# Side-chain replacements in a minibinder against a SpoVG family protein

The target was a SpoVG family protein from Fusobacterium.

Target sequence: MKVTDIKIRLKDEKKVKAIVEVTLDNQLIIHGIRLVQTDKAFVITMPHFKGKGDKYLDLVHPANAGFRKYLTDEIVTKYQELVNKK

Starting binder sequence: SRAKLRREIRGTRSFIRQAERAIDGLEKHGARARLTIDLPVLGGDDDDFETVVIEINPQPGSDLQFLLAASRSILQNWKNILADFEAQQ

Folding the sequences together gives this model.
Amino acid sequence: MKVTDIKIRLKDEKKVKAIVEVTLDNQLIIHGIRLVQTDKAFVITMPHFKGKGDKYLDLVHPANAGFRKYLTDEIVTKYQELVNKK
Amino acid sequence: SRAKLRREIRGTRSFIRQAERAIDGLEKHGARARLTIDLPVLGGDDDDFETVVIEINPQPGSDLQFLLAASRSILQNWKNILADFEAQQ
Repeated sequence: MKVTDIKIRLKDEKKVKAIVEVTLDNQLIIHGIRLVQTDKAFVITMPHFKGKGDKYLDLVHPANAGFRKYLTDEIVTKYQELVNKK
Repeated sequence: SRAKLRREIRGTRSFIRQAERAIDGLEKHGARARLTIDLPVLGGDDDDFETVVIEINPQPGSDLQFLLAASRSILQNWKNILADFEAQQ
């Protein structure tokens, strides 16, 4: 499963920096991914509900940590290209 | 709140029905689908919801097994979410 498109809507906010739409294999489009700047790094949050005991329940869960990292790296790269272009 | 939980259950059930219909149409006819759900805004009050969209757009001539597997994984995740919400009632 590969990222085939990323659309980014920039946010003028301290923590949530963008709303992201990701297309996988040109066939599956996931809207509402958030790019969040934490004290330590950029992270993505999948569209989610807040679960019992402060647990978050993701709407679309990346199959493994490797795919979550791949997805995050692709989104961060695209975001930085947008904010750093001349 | 109880009103927020009821809305989440209703929305989750609706999304599950949408996903089941979408998978059936994809498997039988290669049909595209657009699935929608209202999510509570993180950090917002009980009435703040955001609509999230997942699109299933099969490509002509493609092998549908990957897209079916991904779609079924999404459905199962939502059934698990519903079970968690129902346990809070």

All structures and effects described here came from computation, and none was measured in an experiment.

## The second strand and its neighbours

The first step applied I56V to the binder's second strand, and binding was predicted to weaken greatly. I56 had only grazed the target's Q27 and L28, yet with valine no reliable complex could be modelled. Such light contacts did not explain the cost of removing one carbon. The starting design remained the reference, the best design so far and the basis for the next step.

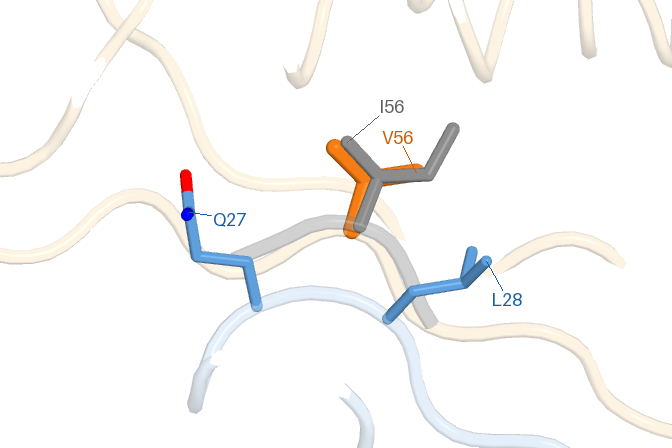
I56V beside the target's Q27 and L28, with the old side chain in gray, the new one in orange and target residues in blue. Here and below, any dashes link polar atoms that lie close in one sampled model; a bond that most other predictions lack is treated as absent in the text.

The V53L replacement, on the same strand, was expected to leave the binder about as able to bind as before. Both residues lay against the target's H31 and formed a backbone hydrogen bond with it. Main-chain pairing can accommodate different side chains, which probably explained the tolerance. The reference kept V53.

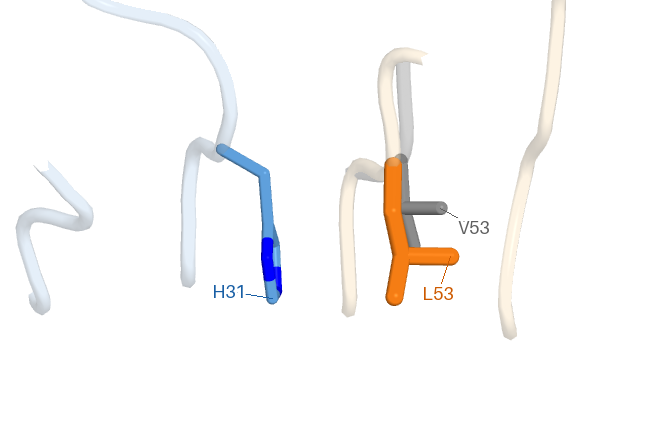
V53L next to the target's H31.

With E55V in the second strand and I81L in the second helix, predicted binding was sharply reduced. The binder's E55 had paired with the backbone of the target's I29 and hydrogen-bonded to its H31, while I81 had rested on the target's F49, L57 and L59. The variant had no dependable pose, and the loss could not be assigned to either replacement alone.

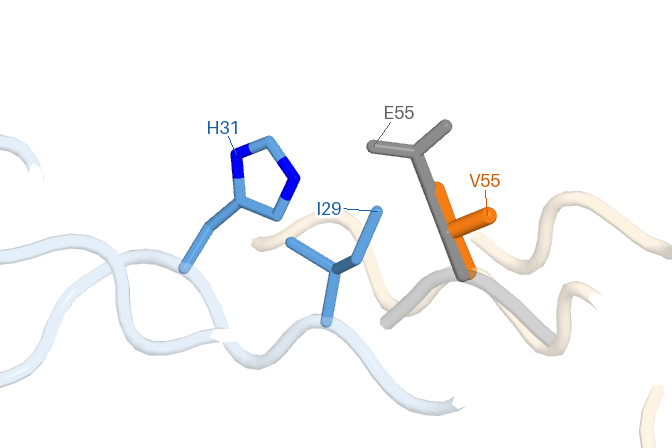
E55V near the target's I29 and H31, with the variant overlaid on the earlier design's pose.

Compared with the reference, the binder carrying N57W in a loop and F66L in the second helix showed a loss of computed affinity. N57 had made a backbone hydrogen bond with the target's Q27, and F66 had touched the target's M1. The variant could not be placed with confidence. Added bulk in the loop or a smaller helix side chain might have been responsible, and neither was kept.

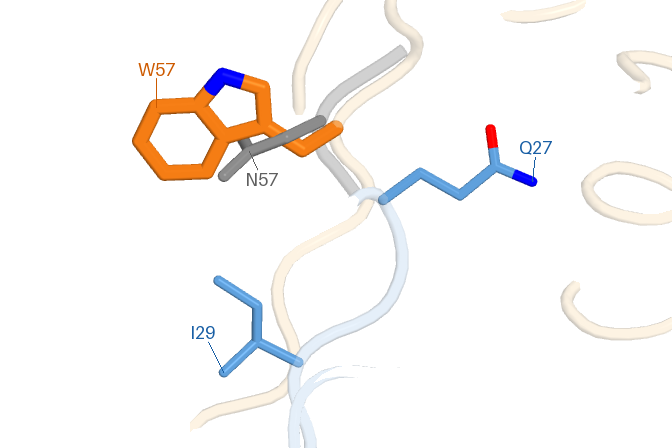
N57W with the target's Q27 and I29.

In the A70I variant, altered in the second helix, the modelled association was weaker than in the reference. A70 had sat just within reach of the target's M1 and L28, and isoleucine gave no convincing complex. There may have been too little room for a branched side chain, so a lightly contacting alanine need not have marked a cavity.

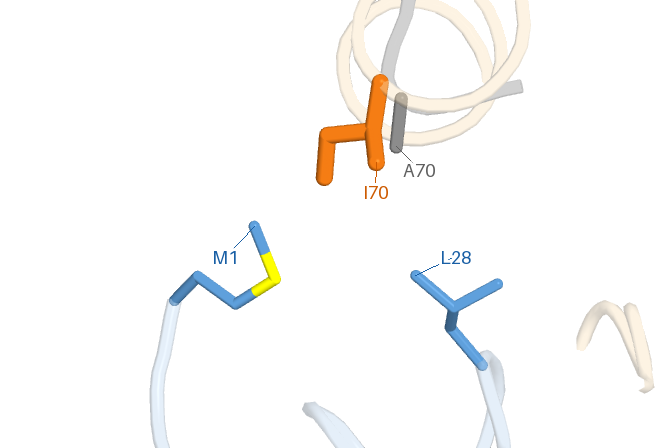
A70I facing the target's M1 and L28.

When E50R was applied to the second strand, binding was expected to weaken. The binder's E50 had formed a salt bridge with the target's R34. Arginine put a positive charge where a negative one had complemented the target, a plausible reason why no trustworthy pose emerged.

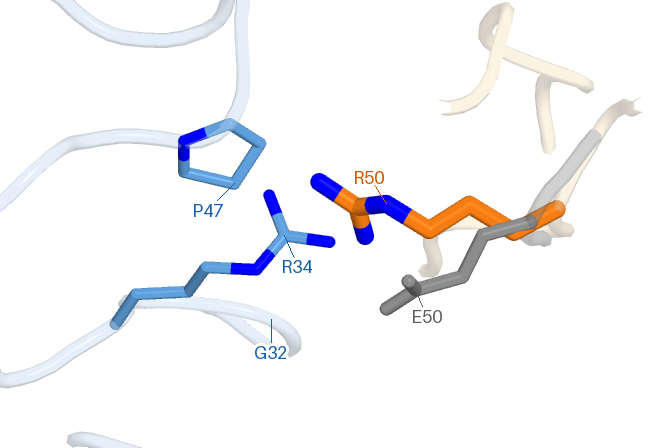
E50R among the target's G32, R34 and P47.

The E50W variant was predicted to be far less able to bind than the reference, and its placement was also uncertain. Tryptophan could not replace the salt bridge to the target's R34, and it added a large, rigid ring. Since a neutral residue fared badly too, charge repulsion seemed an incomplete explanation at this position. The glutamate stayed.

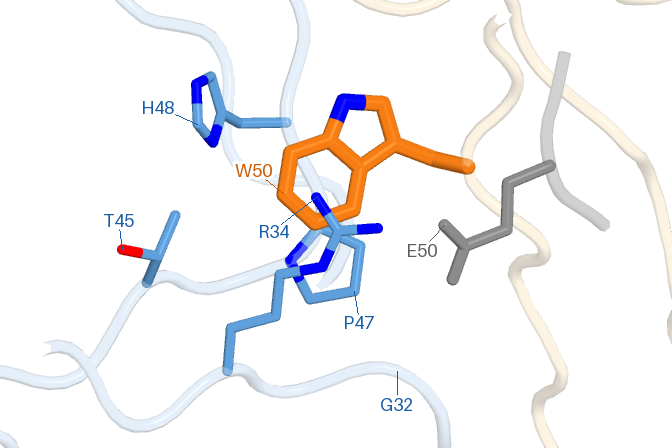
E50W with the target's R34, T45, P47 and H48.

With V52M and E55R applied together in the second strand, modelled binding was greatly reduced. V52 had nestled against the target's P47 and L59, and E55 had engaged its I29 and H31. Arginine might have seemed a good match for the target's nearby E21, but the pair yielded no reliable complex. Their separate effects were unresolved, and both were dropped.

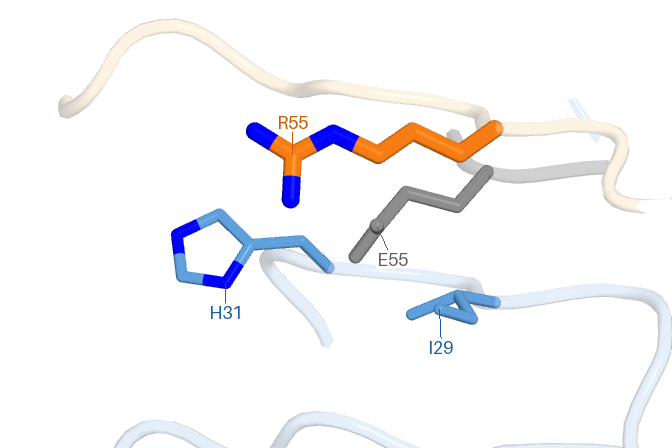
E55R beside the target's I29 and H31.

## The rim of the interface and the strand pairing

Relative to the reference, the binder carrying A87W, near the end of the second helix, showed essentially no change in predicted affinity. Alanine had scarcely reached the target's K52, whereas tryptophan lay against it. Covering a flexible lysine at the rim apparently added little, and the replacement was not adopted.

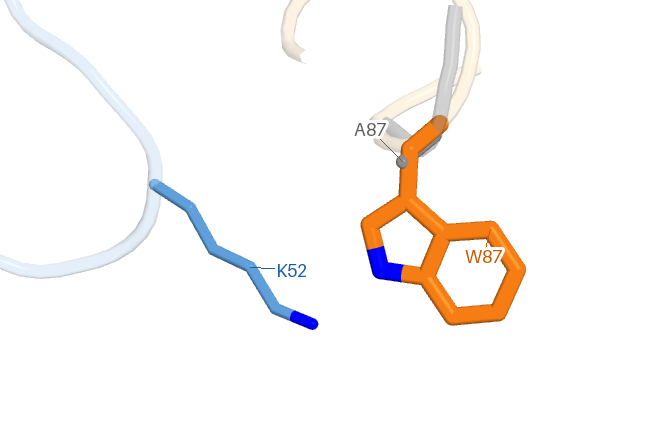
A87W next to the target's K52.

In the L42F variant, altered in the loop between the strands, computed binding was about as strong as in the reference. Leucine had touched the target's Y56, while phenylalanine met its H48 and K50 instead. This looked like an even exchange, and L42 stayed in the reference.

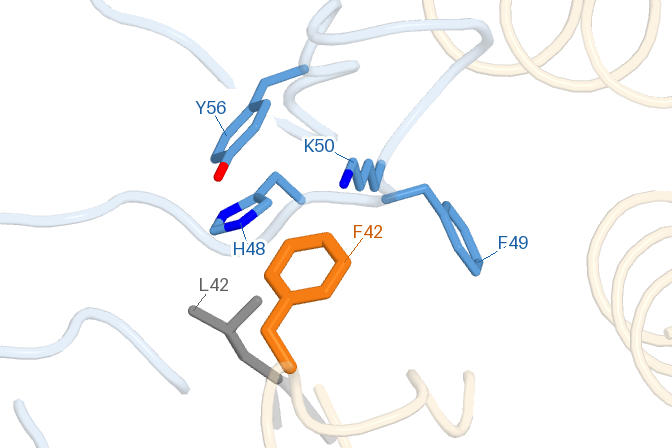
L42F with the target's H48, F49, K50 and Y56.

When I56M in the second strand was combined with Q59R in the following loop, binding was predicted to weaken. I56 had only brushed the target, but Q59 had lain against the target's N26 and Q27 and hydrogen-bonded to both. No dependable pose was found. Disturbing those bonds could have mattered, although the earlier I56V result also cast suspicion on methionine.

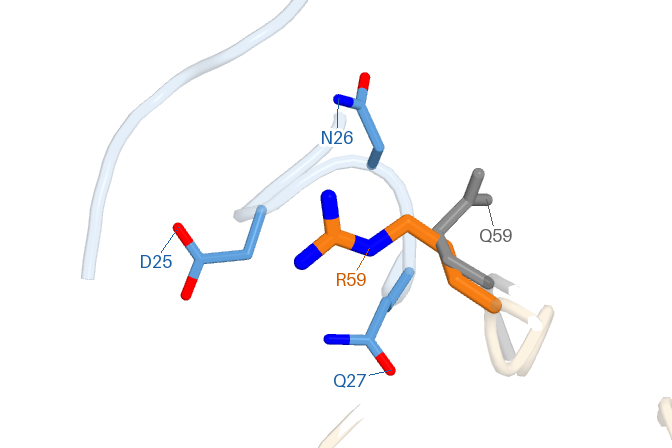
Q59R near the target's D25, N26 and Q27.

The E55D replacement in the second strand was expected to leave binding much as it was. Aspartate preserved the backbone pairing and packing with the target's I29, along with the hydrogen bond to its H31. The shorter acid no longer sat close to the target's like-charged E21, and the binder's L67 gained contact with the target's L28. These differences brought no clear benefit, so E55 was retained.

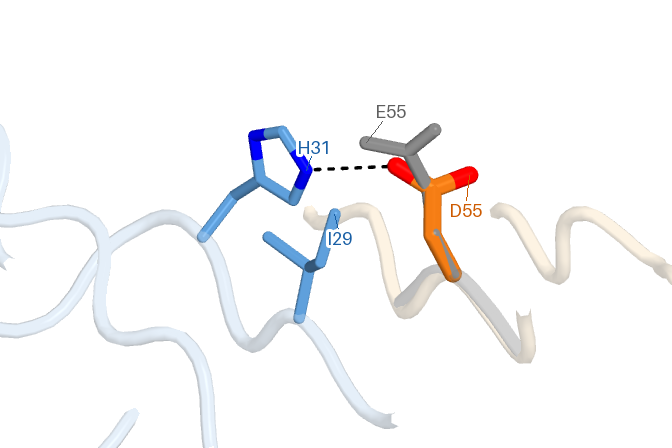
E55D alongside the target's I29 and H31.

## The first strand and first helix

With L39I applied to the first strand, predicted binding was enhanced, and this variant became the reference. Leucine had contacted the target's P47, F49 and L59, while isoleucine kept F49 and L59. The contacts alone did not explain the gain. Isoleucine branches close to the backbone and generally suits strands, so it may have steadied the binder while keeping this surface hydrophobic.

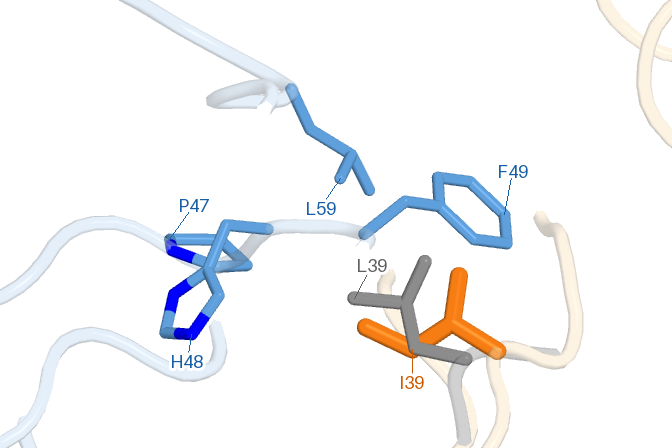
L39I among the target's P47, H48, F49 and L59.

Compared with that new reference, the binder carrying T12L in the first helix showed a large gain in computed affinity. Threonine had made no steady contact with the target, whereas leucine reached its F49. Elsewhere, the binder's I54 shifted from the target's V60 to its I30, and the binder's I39 and D84 lost contact with the target's L59 and L57, respectively. Covering the aromatic ring with a longer, nonpolar side chain probably outweighed those losses. T12L joined L39I in the reference.

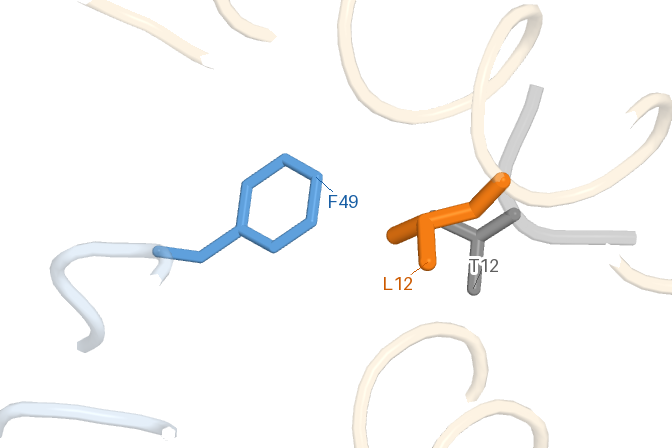
T12L facing the target's F49.

In the variant with E8Y in the first helix and I81K in the second, modelled binding was far weaker than in the reference. E8 had leaned on the target's F49 and I81 on its L57, and the new complex could not be placed reliably. A lysine charge in hydrophobic surroundings was one likely problem, and crowding by tyrosine was another. Neither replacement was tested alone or carried forward.

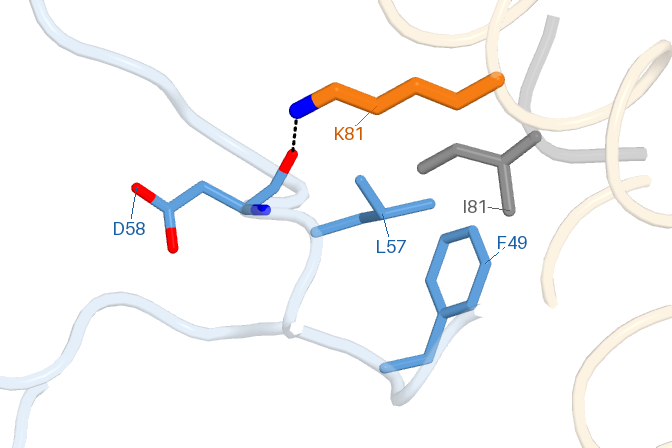
I81K near the target's F49, L57 and D58.

## The second strand, adjoining loop and second helix

When E55L was applied, binding was predicted to weaken greatly. Leucine retained the backbone bond and packing with the target's I29 but lost the hydrogen bond to its H31. The binder's V53 and I54 also lost their packing against the target's H31 and I30, respectively. Aspartate had kept the H31 bond and been tolerated, which suggested that this polar contact mattered more than relieving repulsion from the target's E21. The earlier pairs containing E55V and E55R fitted that reading.

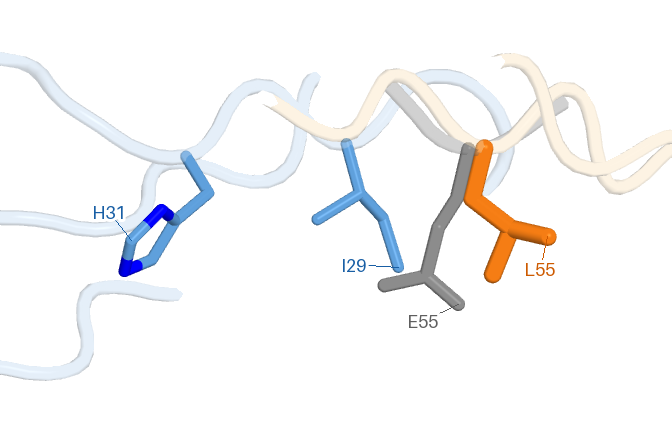
E55L with the target's I29 and H31.

The variant combining L42E in the loop and W78A in the second helix was expected to be far better able to bind, and it became the reference. L42, which by then lay against the target's H48, gave way to a glutamate touching its K50. W78 had contacted the target's L59 and hydrogen-bonded to its backbone, whereas alanine hardly reached it. The binder's I54, L67 and N77 gained packing against the target's V60, L28 and L59, respectively. Meanwhile, V52 lost contact with the target's L59, and N77 lost its bond to the backbone of the target's D58.

Glutamate may have suited the positive lysine, although no salt bridge was seen, and removing the bulky tryptophan may have let the helix settle differently. The credit belonged to the pair, since neither replacement was isolated.

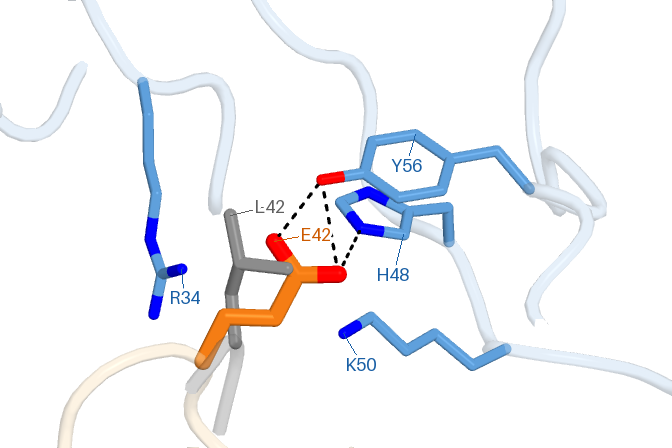
L42E among the target's R34, H48, K50 and Y56.

With L67Y applied to the second helix, computed binding was sharply reduced. Tyrosine kept leucine's contacts with the target's Q27 and L28 and added hydrogen bonds to its D25 and Q27. However, the binder's Q59 lost both its hydrogen bond and its packing with the target's N26, and I54 parted from the target's I30. The larger ring seemed to gain its bonds at the expense of neighbouring contacts, and L67 stayed.

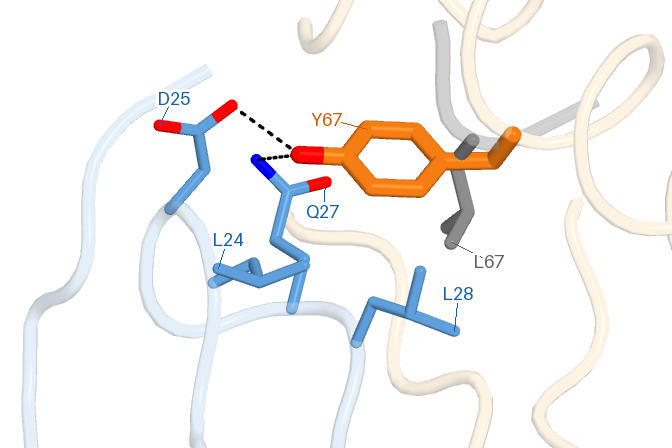
L67Y beside the target's L24, D25, Q27 and L28.

Against the reference, the binder carrying F85Q in the second helix showed no appreciable change in predicted affinity. Phenylalanine had rested on the target's F49 and K50, while glutamine hydrogen-bonded to the backbone of that K50. The polar bond apparently compensated for the lost packing, and the reference kept F85.

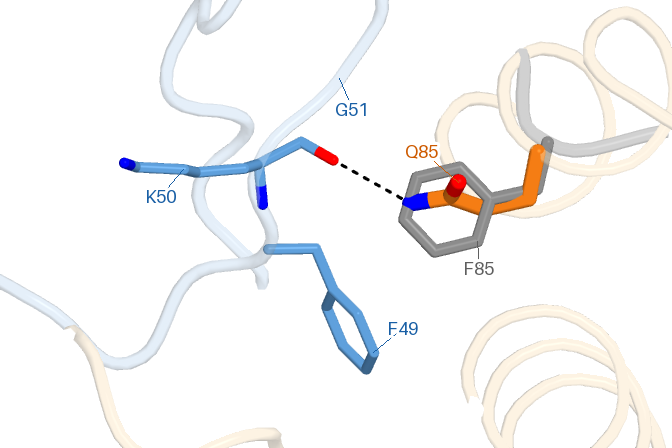
F85Q with the target's F49, K50 and G51.

## The whole interface

The best design overall carried T12L, L39I, L42E and W78A, and it was predicted to bind far better than the starting design.

Final binder sequence: SRAKLRREIRGLRSFIRQAERAIDGLEKHGARARLTIDIPVEGGDDDDFETVVIEINPQPGSDLQFLLAASRSILQNAKNILADFEAQQ

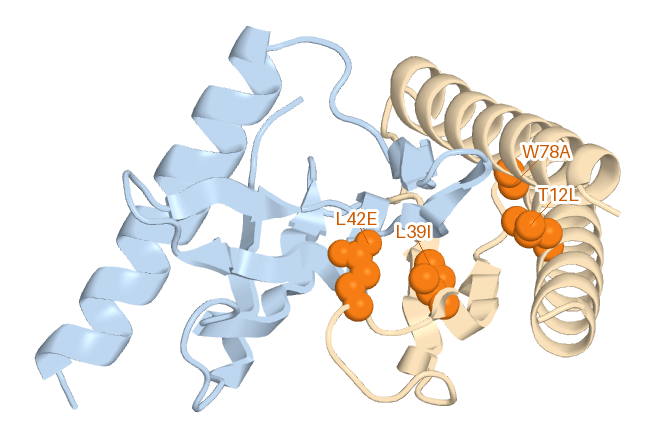
The final complex, with the target in pale blue, the binder in pale orange and side chains that differ from the start as orange spheres.

The predictions favored a binder that surrounded the target's F49 with nonpolar side chains. In the final model, the binder's L12, I37, I39, P40, I81 and F85 all touched that ring, with leucine preferred to threonine at position 12 and isoleucine to leucine at 39. The binder's F15, I54 and I74 extended the hydrophobic surface over the target's L59 and V60.

They also favored backbone pairing from binder positions 53, 55 and 57 to the target's H31, I29 and Q27, supported by polar side chains. These were a glutamate at 50 for the target's R34, a glutamate or aspartate at 55 for its H31 and, less certainly, a glutamine at 59 for its N26. Isoleucine at binder position 56, leucine at 67 and alanine at 70 fared better than the alternatives tried, and glutamate at 42 with alanine at 78 was favored as a pair.

The predictions went against removing the acids at binder positions 50 and 55, shortening I56, or enlarging L67 or A70. Replacements of I81 appeared only in unfavorable pairs and warranted caution. Binder positions 53, 85 and 87 each tolerated the alternative tried, with no expected gain in binding.